# Editing a nanobody against a Cro/C1-type HTH protein

The target was a bacterial Cro/C1-type HTH DNA-binding domain-containing protein.

Target sequence: MNKLKLKSFMVLNCDTLETLSKALGITTVTLCYKMNEYKGSEFKQSEIASIKERYNLTPKEIEEIFFN

Starting nanobody, numbered sequentially rather than by an antibody scheme: QVQLVESGGGSVQAGGSLRLSCAASGQTDGITVVGWFRQAPGKEREGVAALDREEGDPYYADSVKGRFTVSLDNAKNTVYLQMNSLKPEDTALYYCAALVEEPGNDGVYRVKTYWGQGTQVTVSA

Co-folded model of the target and the binder:
């Protein structure tokens, strides 16, 4: 996944690590691990869908963030 | 820690232009994304623009595309928002934001958000 692009959409949508993690129902530590791919951590399909809806992402933007 | 100070707000007529500045100071090496958001009275905050520091890719809200330009002067650690073709709907308190990466005790970087006090932009019909 592309951490830099996700962070850019976080700014554009007024999100912090805390508000995004709360919206996904995970801890801030878990979100950091997924964003950094720490020990193979990755976003679940439900979490990607939530981010898509929250940020109104296009299919291209989803591909660029999560499937690059 | 990072401190952000906005300036350049003011009053203009519709169709006018303003340039906002945001000076970053403190431990600025960890800044990876900068941007702007705004809040009008009685409305929720909305993002306006973001710029990644590493690749320089800008991102804009649909409501400002083609009218606003975000830029960064790395030598001055200053973020700019050039606002052209201003409309009354652009009236808001504008805040600068920075996403800073800080190492955690486990070696995994944490993202921390800093923002300033805001600068008022008022656009009259």
């Amino acid at each position: 996944m592309n951490k830099l692009k996700l962070k850019s959409f976080m700014v554009l949508n007024c999100d912090t690590l805390e508000t995004l993690s709360k919206a996904l129902g995970i801890t801030t530590v878990t979100l950091c691990y997924k964003m950094n791919e720490y020990k193979g951590s990755e976003f679940k399909q439900s979490e990607i869908a939530s981010i898509k809806e929250r940020y109104n992402l296009t299919p291209k933007e989803i591909e660029e963030i999560f499937f690059n | 820690q990072v401190q952000l100070v906005e300036s350049g707000g003011g009053s203009v007529q519709a169709g006018g232009s303003l340039r906002l500045s945001c000076a970053a100071s403190g431990q600025t090496d960890g800044i990876t994304v900068v941007g702007w958001f705004r809040q009008a009275p009685g409305k929720e905050r909305e993002g306006v623009a973001a710029l990644d520091r590493e690749e320089g890719d800008p991102y804009y809200a649909d409501s400002v595309k083609g009218r606003f330009t975000v830029s960064l002067d790395n030598a001055k650690n200053t973020v700019y928002l050039q606002m052209n073709s201003l409309k009354p709907e652009d009236t808001a308190l504008y805040y600068c934001a920075a996403l800073v990466e800080e190492p955690g005790n486990d070696g995994v970087y944490r993202v921390k958000t800093y923002w300033g006090q805001g600068t008022q932009v008022t656009v009259s019909a």

All structures and effects of edits described here were predicted by computation, not measured.

## V33R, D57S and D106E

In the starting nanobody, the first template for edits, V33 (CDR1) lay against target K7, S8 and V11. Binder D57 (CDR2) formed a salt bridge with target K5, and D106 (CDR3) hydrogen-bonded to target Y33. Computed binding went down sharply, and no reliable pose emerged. Arginine near a lysine and the removal of a salt bridge were both plausible causes.

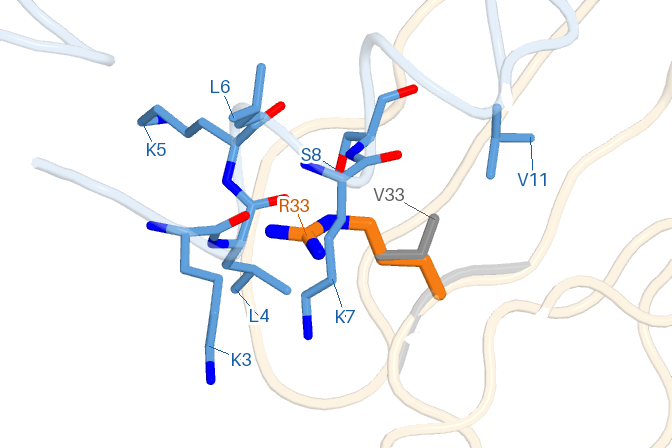
V33R overlaid on the template's pose, with the old side chain gray, the new one orange and target residues, including K7, S8 and V11, blue. Here and below, any dashes link polar atoms that lie close in one sampled model; the text goes by what most predictions agree on, which may be fewer bonds.

## D52N, Y59F and L99G

In CDR2, D52 touched target L4, while Y59 hydrogen-bonded to target K5 and rested on S8 and F9. In CDR3, L99 covered target K7 and V11. The edits were predicted to destabilize the complex greatly. The binder could not be placed with confidence, perhaps because a hydroxyl and a whole nonpolar side chain disappeared together.

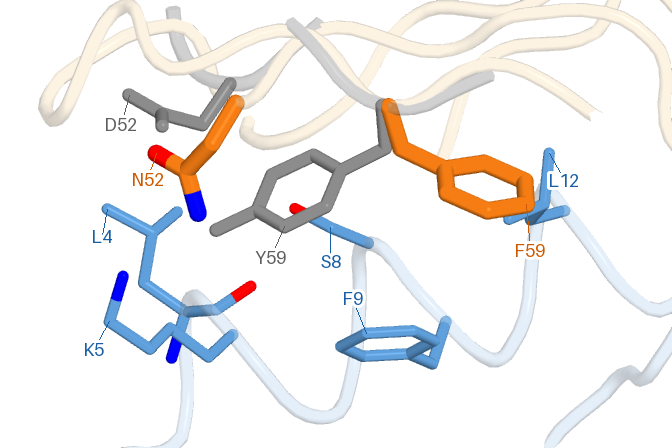
Y59F and D52N overlaid on the template's pose, near target L4, K5, S8 and F9.

## V33N, L99G and T113S

Binder V33 and L99 both contacted target K7 and V11, and T113 (CDR3) met target T16. This variant's computed binding fell far below the template's. Its pose was uncertain, but asparagine and glycine probably offered poor cover for target V11.

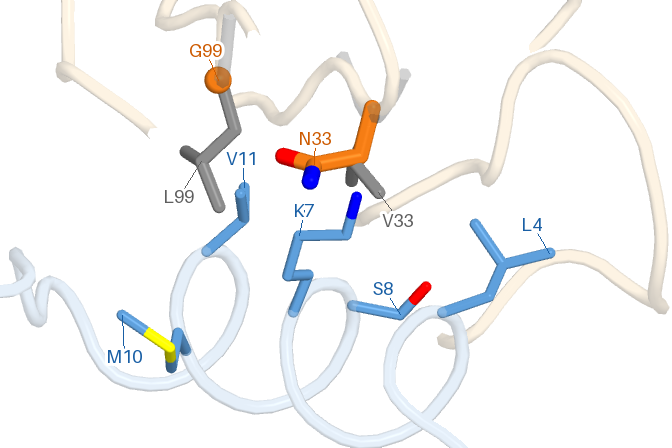
V33N and L99G overlaid on the template's pose, near target K7, S8 and V11.

## V33I, G35S and L99Q

Binder V33 and L99, over target K7 and V11, changed along with G35 (CDR1), which only grazed that valine. Computed binding dropped steeply, leaving no dependable pose. Extra bulk or polarity may have suited this nonpolar patch badly.

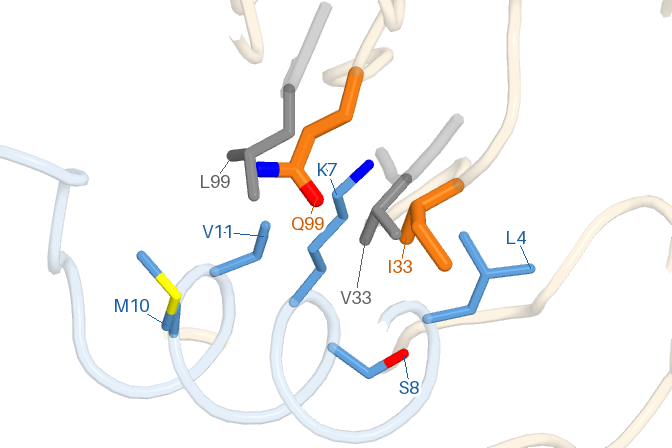
V33I and L99Q beside target K7, S8 and V11.

## T32D

In CDR1, T32 hydrogen-bonded to target K7. The edit was predicted to stabilize the complex, and this variant became the template. Binder D32 formed a salt bridge with target K7, and both it and binder E54 touched target L4. A negative charge likely complemented the lysine better than a neutral hydroxyl had.

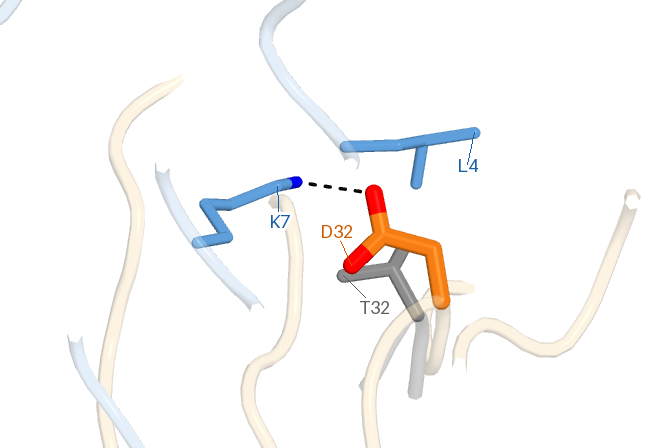
T32D beside target L4 and K7.

## E101P, V111L and T113S

Within CDR3, E101 formed salt bridges with target K3 and K7, V111 leaned on target K7, and T113 touched target T16. Strong destabilization was predicted, with no trustworthy pose. Proline's lack of charge and its rigid backbone were likely problems, although that edit was not tested alone.

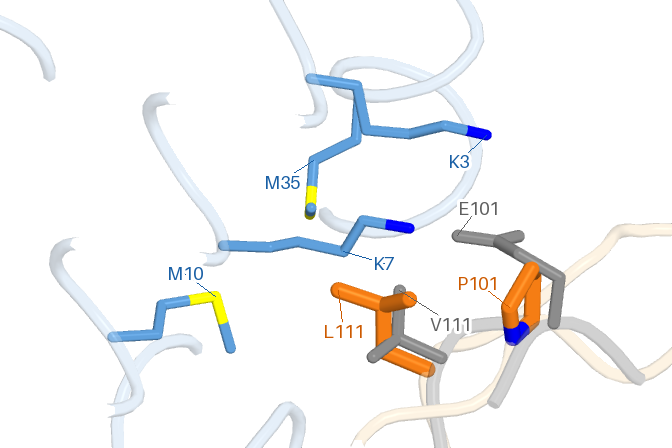
V111L and E101P overlaid on the template's pose, near target K3, K7, M10 and M35.

## A50V, Y59F and T113R

Binder A50 (CDR2) sat against target S8 and V11, Y59 against target K5, S8 and F9, and T113 against target T16. Computed binding went down by a wide margin. The binder docked differently, with V50 on target L4 and K7, F59 on target K3, and R113 on target V11 and L12. The original arrangement may not have accommodated the larger side chains.

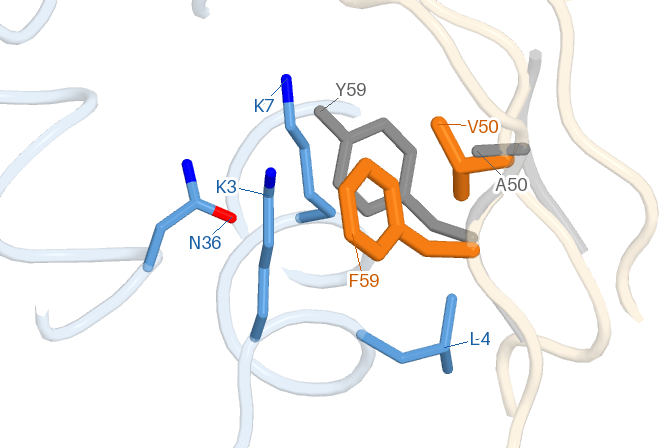
Y59F and A50V near target K3, L4 and K7, with the old binder overlaid on the new pose.

## D106P, Y109F and V111L

In CDR3, D106 hydrogen-bonded to target Y33, Y109 made a backbone hydrogen bond to target N36, and V111 touched target K7. Computed binding went up, and all three edits entered the template.

Binder F109 now nestled among target K3, L17, C32, M35 and N36, while L111 reached target L17 as well as K7. Binder P106 lay on target Y38, and the G107 backbone hydrogen-bonded to target N36, although binder D57 lost its salt bridge. Better nonpolar packing probably outweighed that loss, but no single edit could take the credit.

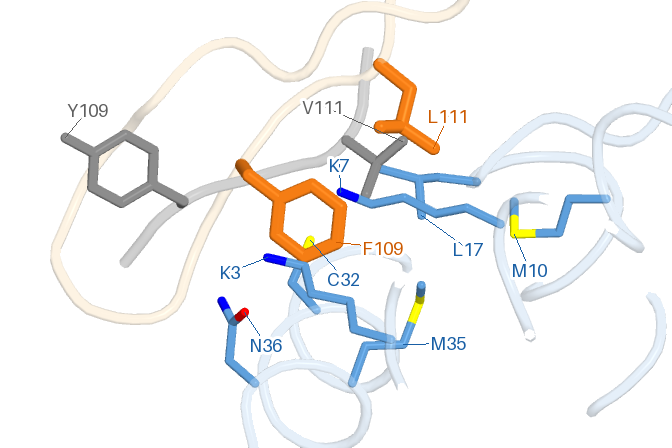
Y109F and V111L among target K3, K7, L17, C32, M35 and N36.

## Y59S, G107P and F109L

Binder Y59 now hydrogen-bonded to target K5 and E64 and touched S8, F9 and E61. Binder G107 held target N36, and F109 occupied the pocket around target L17 and M35. Together, the edits were predicted to destabilize the complex severely. Binder S59 kept only target F9, whereas P107 retained the backbone bond and L109 the same neighbors. Losing two aromatic rings may have loosened the fit.

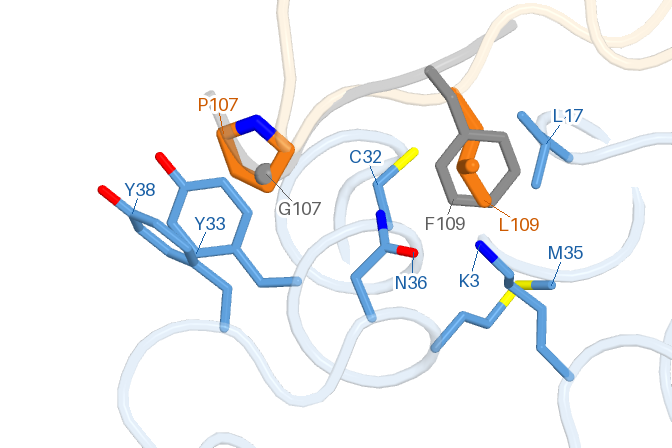
F109L and G107P beside target L17, Y33, M35, N36 and Y38.

## N105R

Binder N105 (CDR3) had no consistent target contact. Computed binding hardly moved, so the template was kept. The arginine merely brushed target V29, suggesting a position at the edge of the interface.

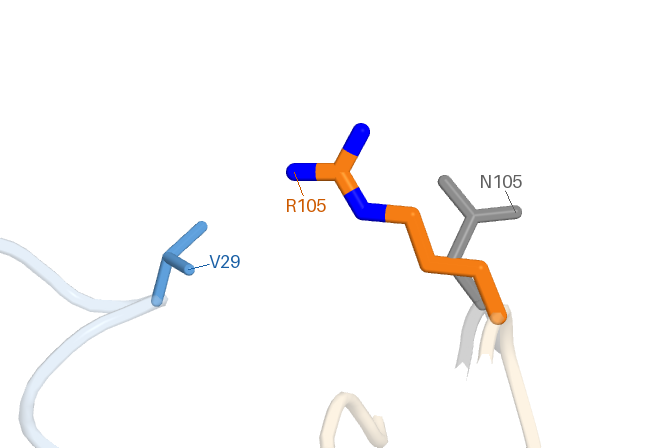
N105R near target V29.

## F109L

Binder F109, surrounded by target K3, L17, C32, M35 and N36, was now edited alone. A large drop in computed binding followed. Leucine reached all those residues except N36, while binder G107 lost its bond to target N36 and binder V108 left target Y33. The broad ring probably filled the pocket better and helped position the adjoining loop.

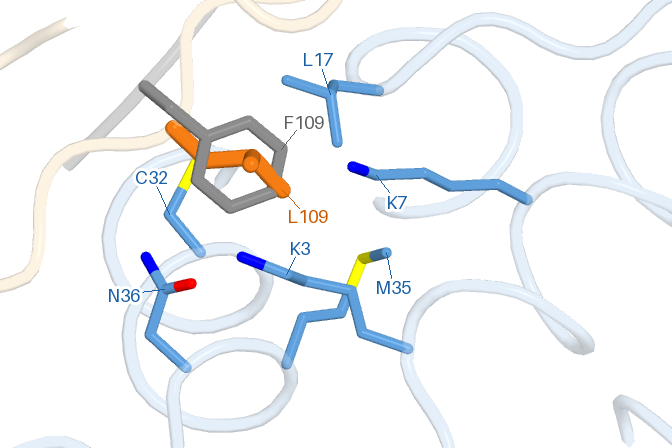
F109L among target K3, L17, C32, M35 and N36.

## V34Y, E55Y and T113Y

In this template, V34 (CDR1), E55 (CDR2) and T113 (CDR3) all lacked lasting target contacts. The three tyrosines were predicted to stabilize the complex and were carried forward.

Binder Y55 lay against target L4, Y113 touched target V11 and hydrogen-bonded to the target D15 backbone, and Y34 only skimmed target V11. Binder D57 also regained its salt bridge to target K5. The rings plausibly extended the contact surface, though their separate contributions were unresolved.

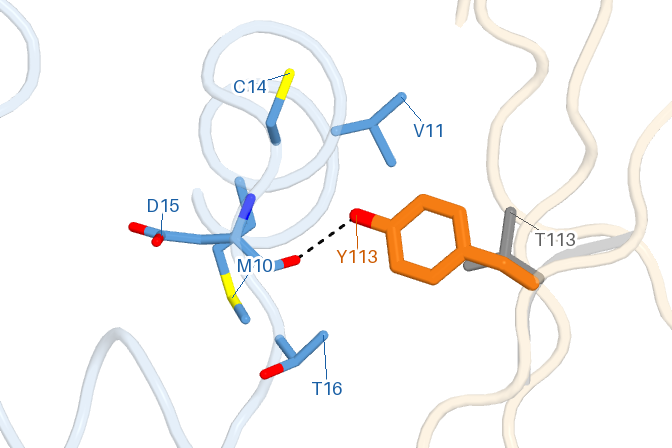
T113Y beside target V11, D15 and T16.

## V33P, Y59T and F109Y

Binder V33 contacted target K7, S8 and V11, Y59 covered target S8 and F9, and F109 filled its pocket. Computed binding went down heavily. Binder P33 and T59 both lost target S8, Y109 lost target M35, and binder D32 lost its salt bridge. A hydroxyl may have been unwelcome in the largely nonpolar pocket, or proline may have distorted CDR1.

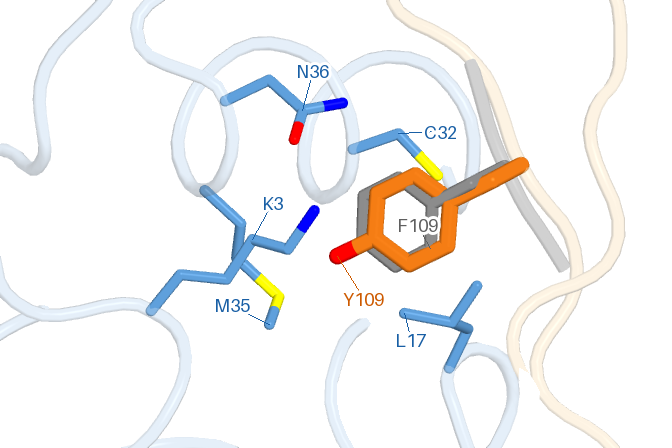
F109Y among target K3, L17, C32, M35 and N36.

## Y113R

Binder Y113 touched target V11 and bonded to the target D15 backbone. Predicted stability was essentially unchanged, and the template kept its tyrosine. Arginine preserved the hydrogen bond without the valine contact, so that packing appeared dispensable.

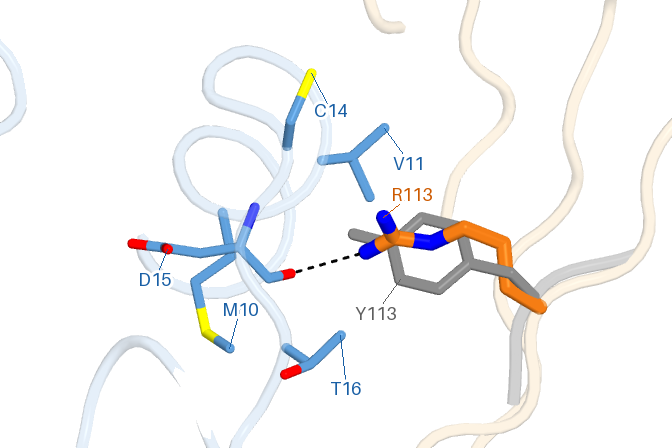
Y113R beside target V11 and D15.

## V33W, F109L and Y113F

Binder V33 faced target K7, S8 and V11, F109 sat by target L17 and M35, and Y113 reached target V11 and D15. The complex was predicted to be far less stable, and no pose could be trusted. F109L had already been costly alone, and tryptophan may also have crowded the target helix.

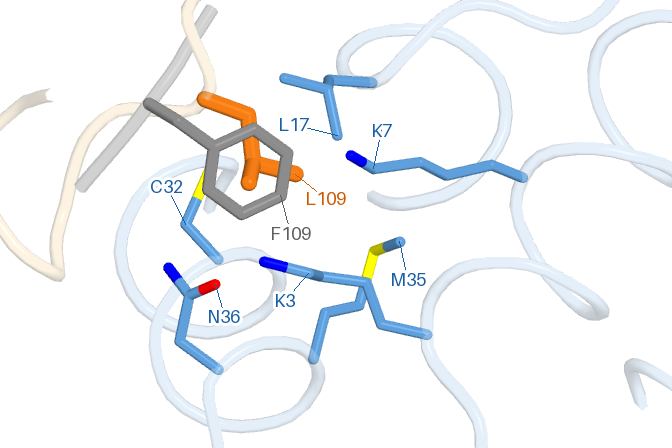
F109L near target K3, K7, L17, C32 and M35.

## Y59K, L99I and L111Y

Binder Y59 rested on target S8 and F9, L99 on target K7 and V11, and L111 on target K7, M10 and L17. Computed binding went down. Binder I99 and Y111 kept those partners, but K59 lost target S8, and binder E101 lost its salt bridge to target K7. The bulkier ring at binder position 111 may have disturbed that pairing.

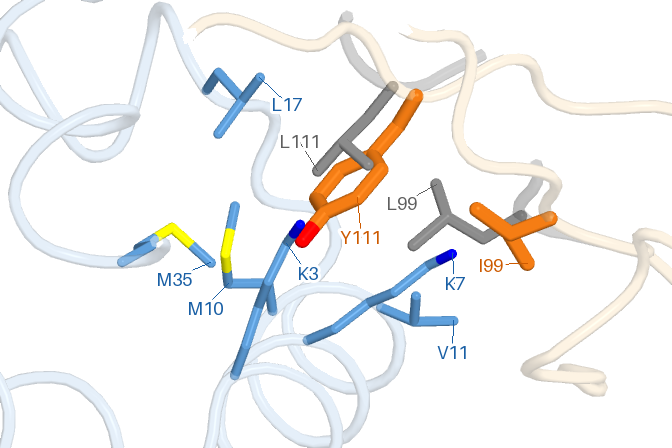
L111Y and L99I beside target K7, M10, V11 and L17.

## Y113E

Glutamate replaced binder Y113, which contacted target V11 and the D15 backbone. Computed binding stayed about level, and the template stood. The glutamate scarcely reached target D15, suggesting that even the hydrogen bond contributed little.

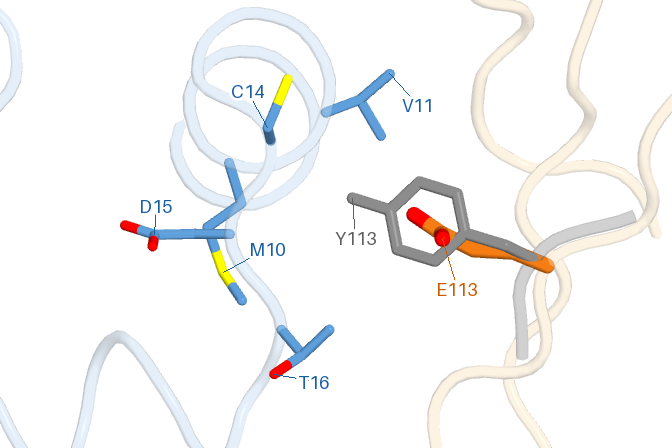
Y113E beside target V11, D15 and T16.

## A50F, D57E and L111D

Binder A50 touched target V11, D57 paired with target K5, and L111 lay against target K7, M10 and L17. These edits were predicted to destabilize the complex greatly. Binder F50 met target V11 and L12, while binder V33 lost that valine. Binder E57 approached the like charge of target E64, and D111 traded nonpolar packing for a salt bridge to target K7. Crowding, repulsion and lost packing could each have contributed.

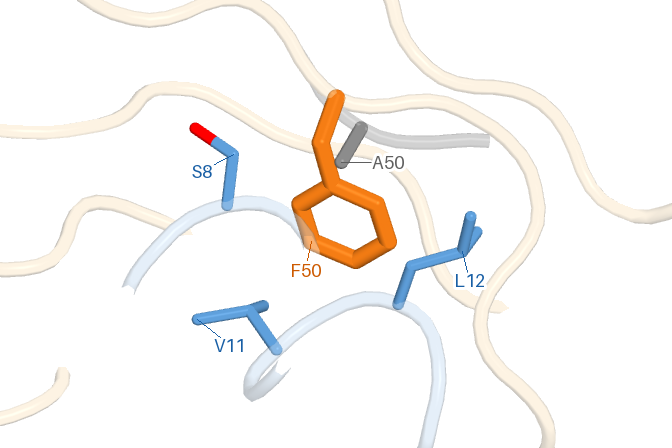
A50F beside target S8, V11 and L12.

## The final design and what the predictions favored

The best design carried T32D, V34Y, E55Y, D106P, Y109F, V111L and T113Y. Its interface was confidently modelled, and its computed binding was far above the starting nanobody's.

Final sequence: QVQLVESGGGSVQAGGSLRLSCAASGQTDGIDVYGWFRQAPGKEREGVAALDREYGDPYYADSVKGRFTVSLDNAKNTVYLQMNSLKPEDTALYYCAALVEEPGNPGVFRLKYYWGQGTQVTVSA

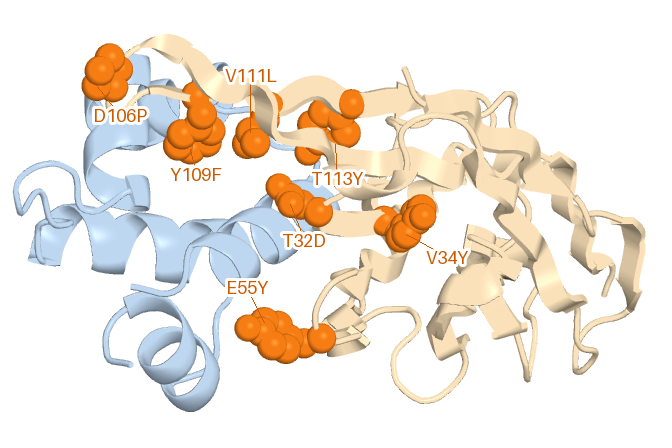
The final complex, with the target pale blue, the binder pale orange and side chains that differ from the start as orange spheres.

The predictions favored acidic binder residues facing the target's lysines: D32 at K7, E101 at K3 and K7, and D57 at K5. Of these, only D32 was supported by a single edit. They also favored phenylalanine at binder position 109, in the pocket lined by target L17, C32 and M35, where leucine was a poor substitute.

Around these sites, the best design used modest nonpolar side chains, with binder V33, A50 and L99 over target V11 and binder L111 against target M10 and L17. Binder aromatics extended the surface: F37 on target V11 and C14, Y55 on target L4, and Y59 on target S8 and F9. Binder positions 105 and 113 tolerated the charged residues tried singly.

The predictions argued against replacing F109 and, less directly, against changing binder V33, A50, Y59, L99 or E101, or putting tyrosine or aspartate at position 111. Every variant with these latter changes lost computed binding, but each carried several edits, so the individual costs remained uncertain.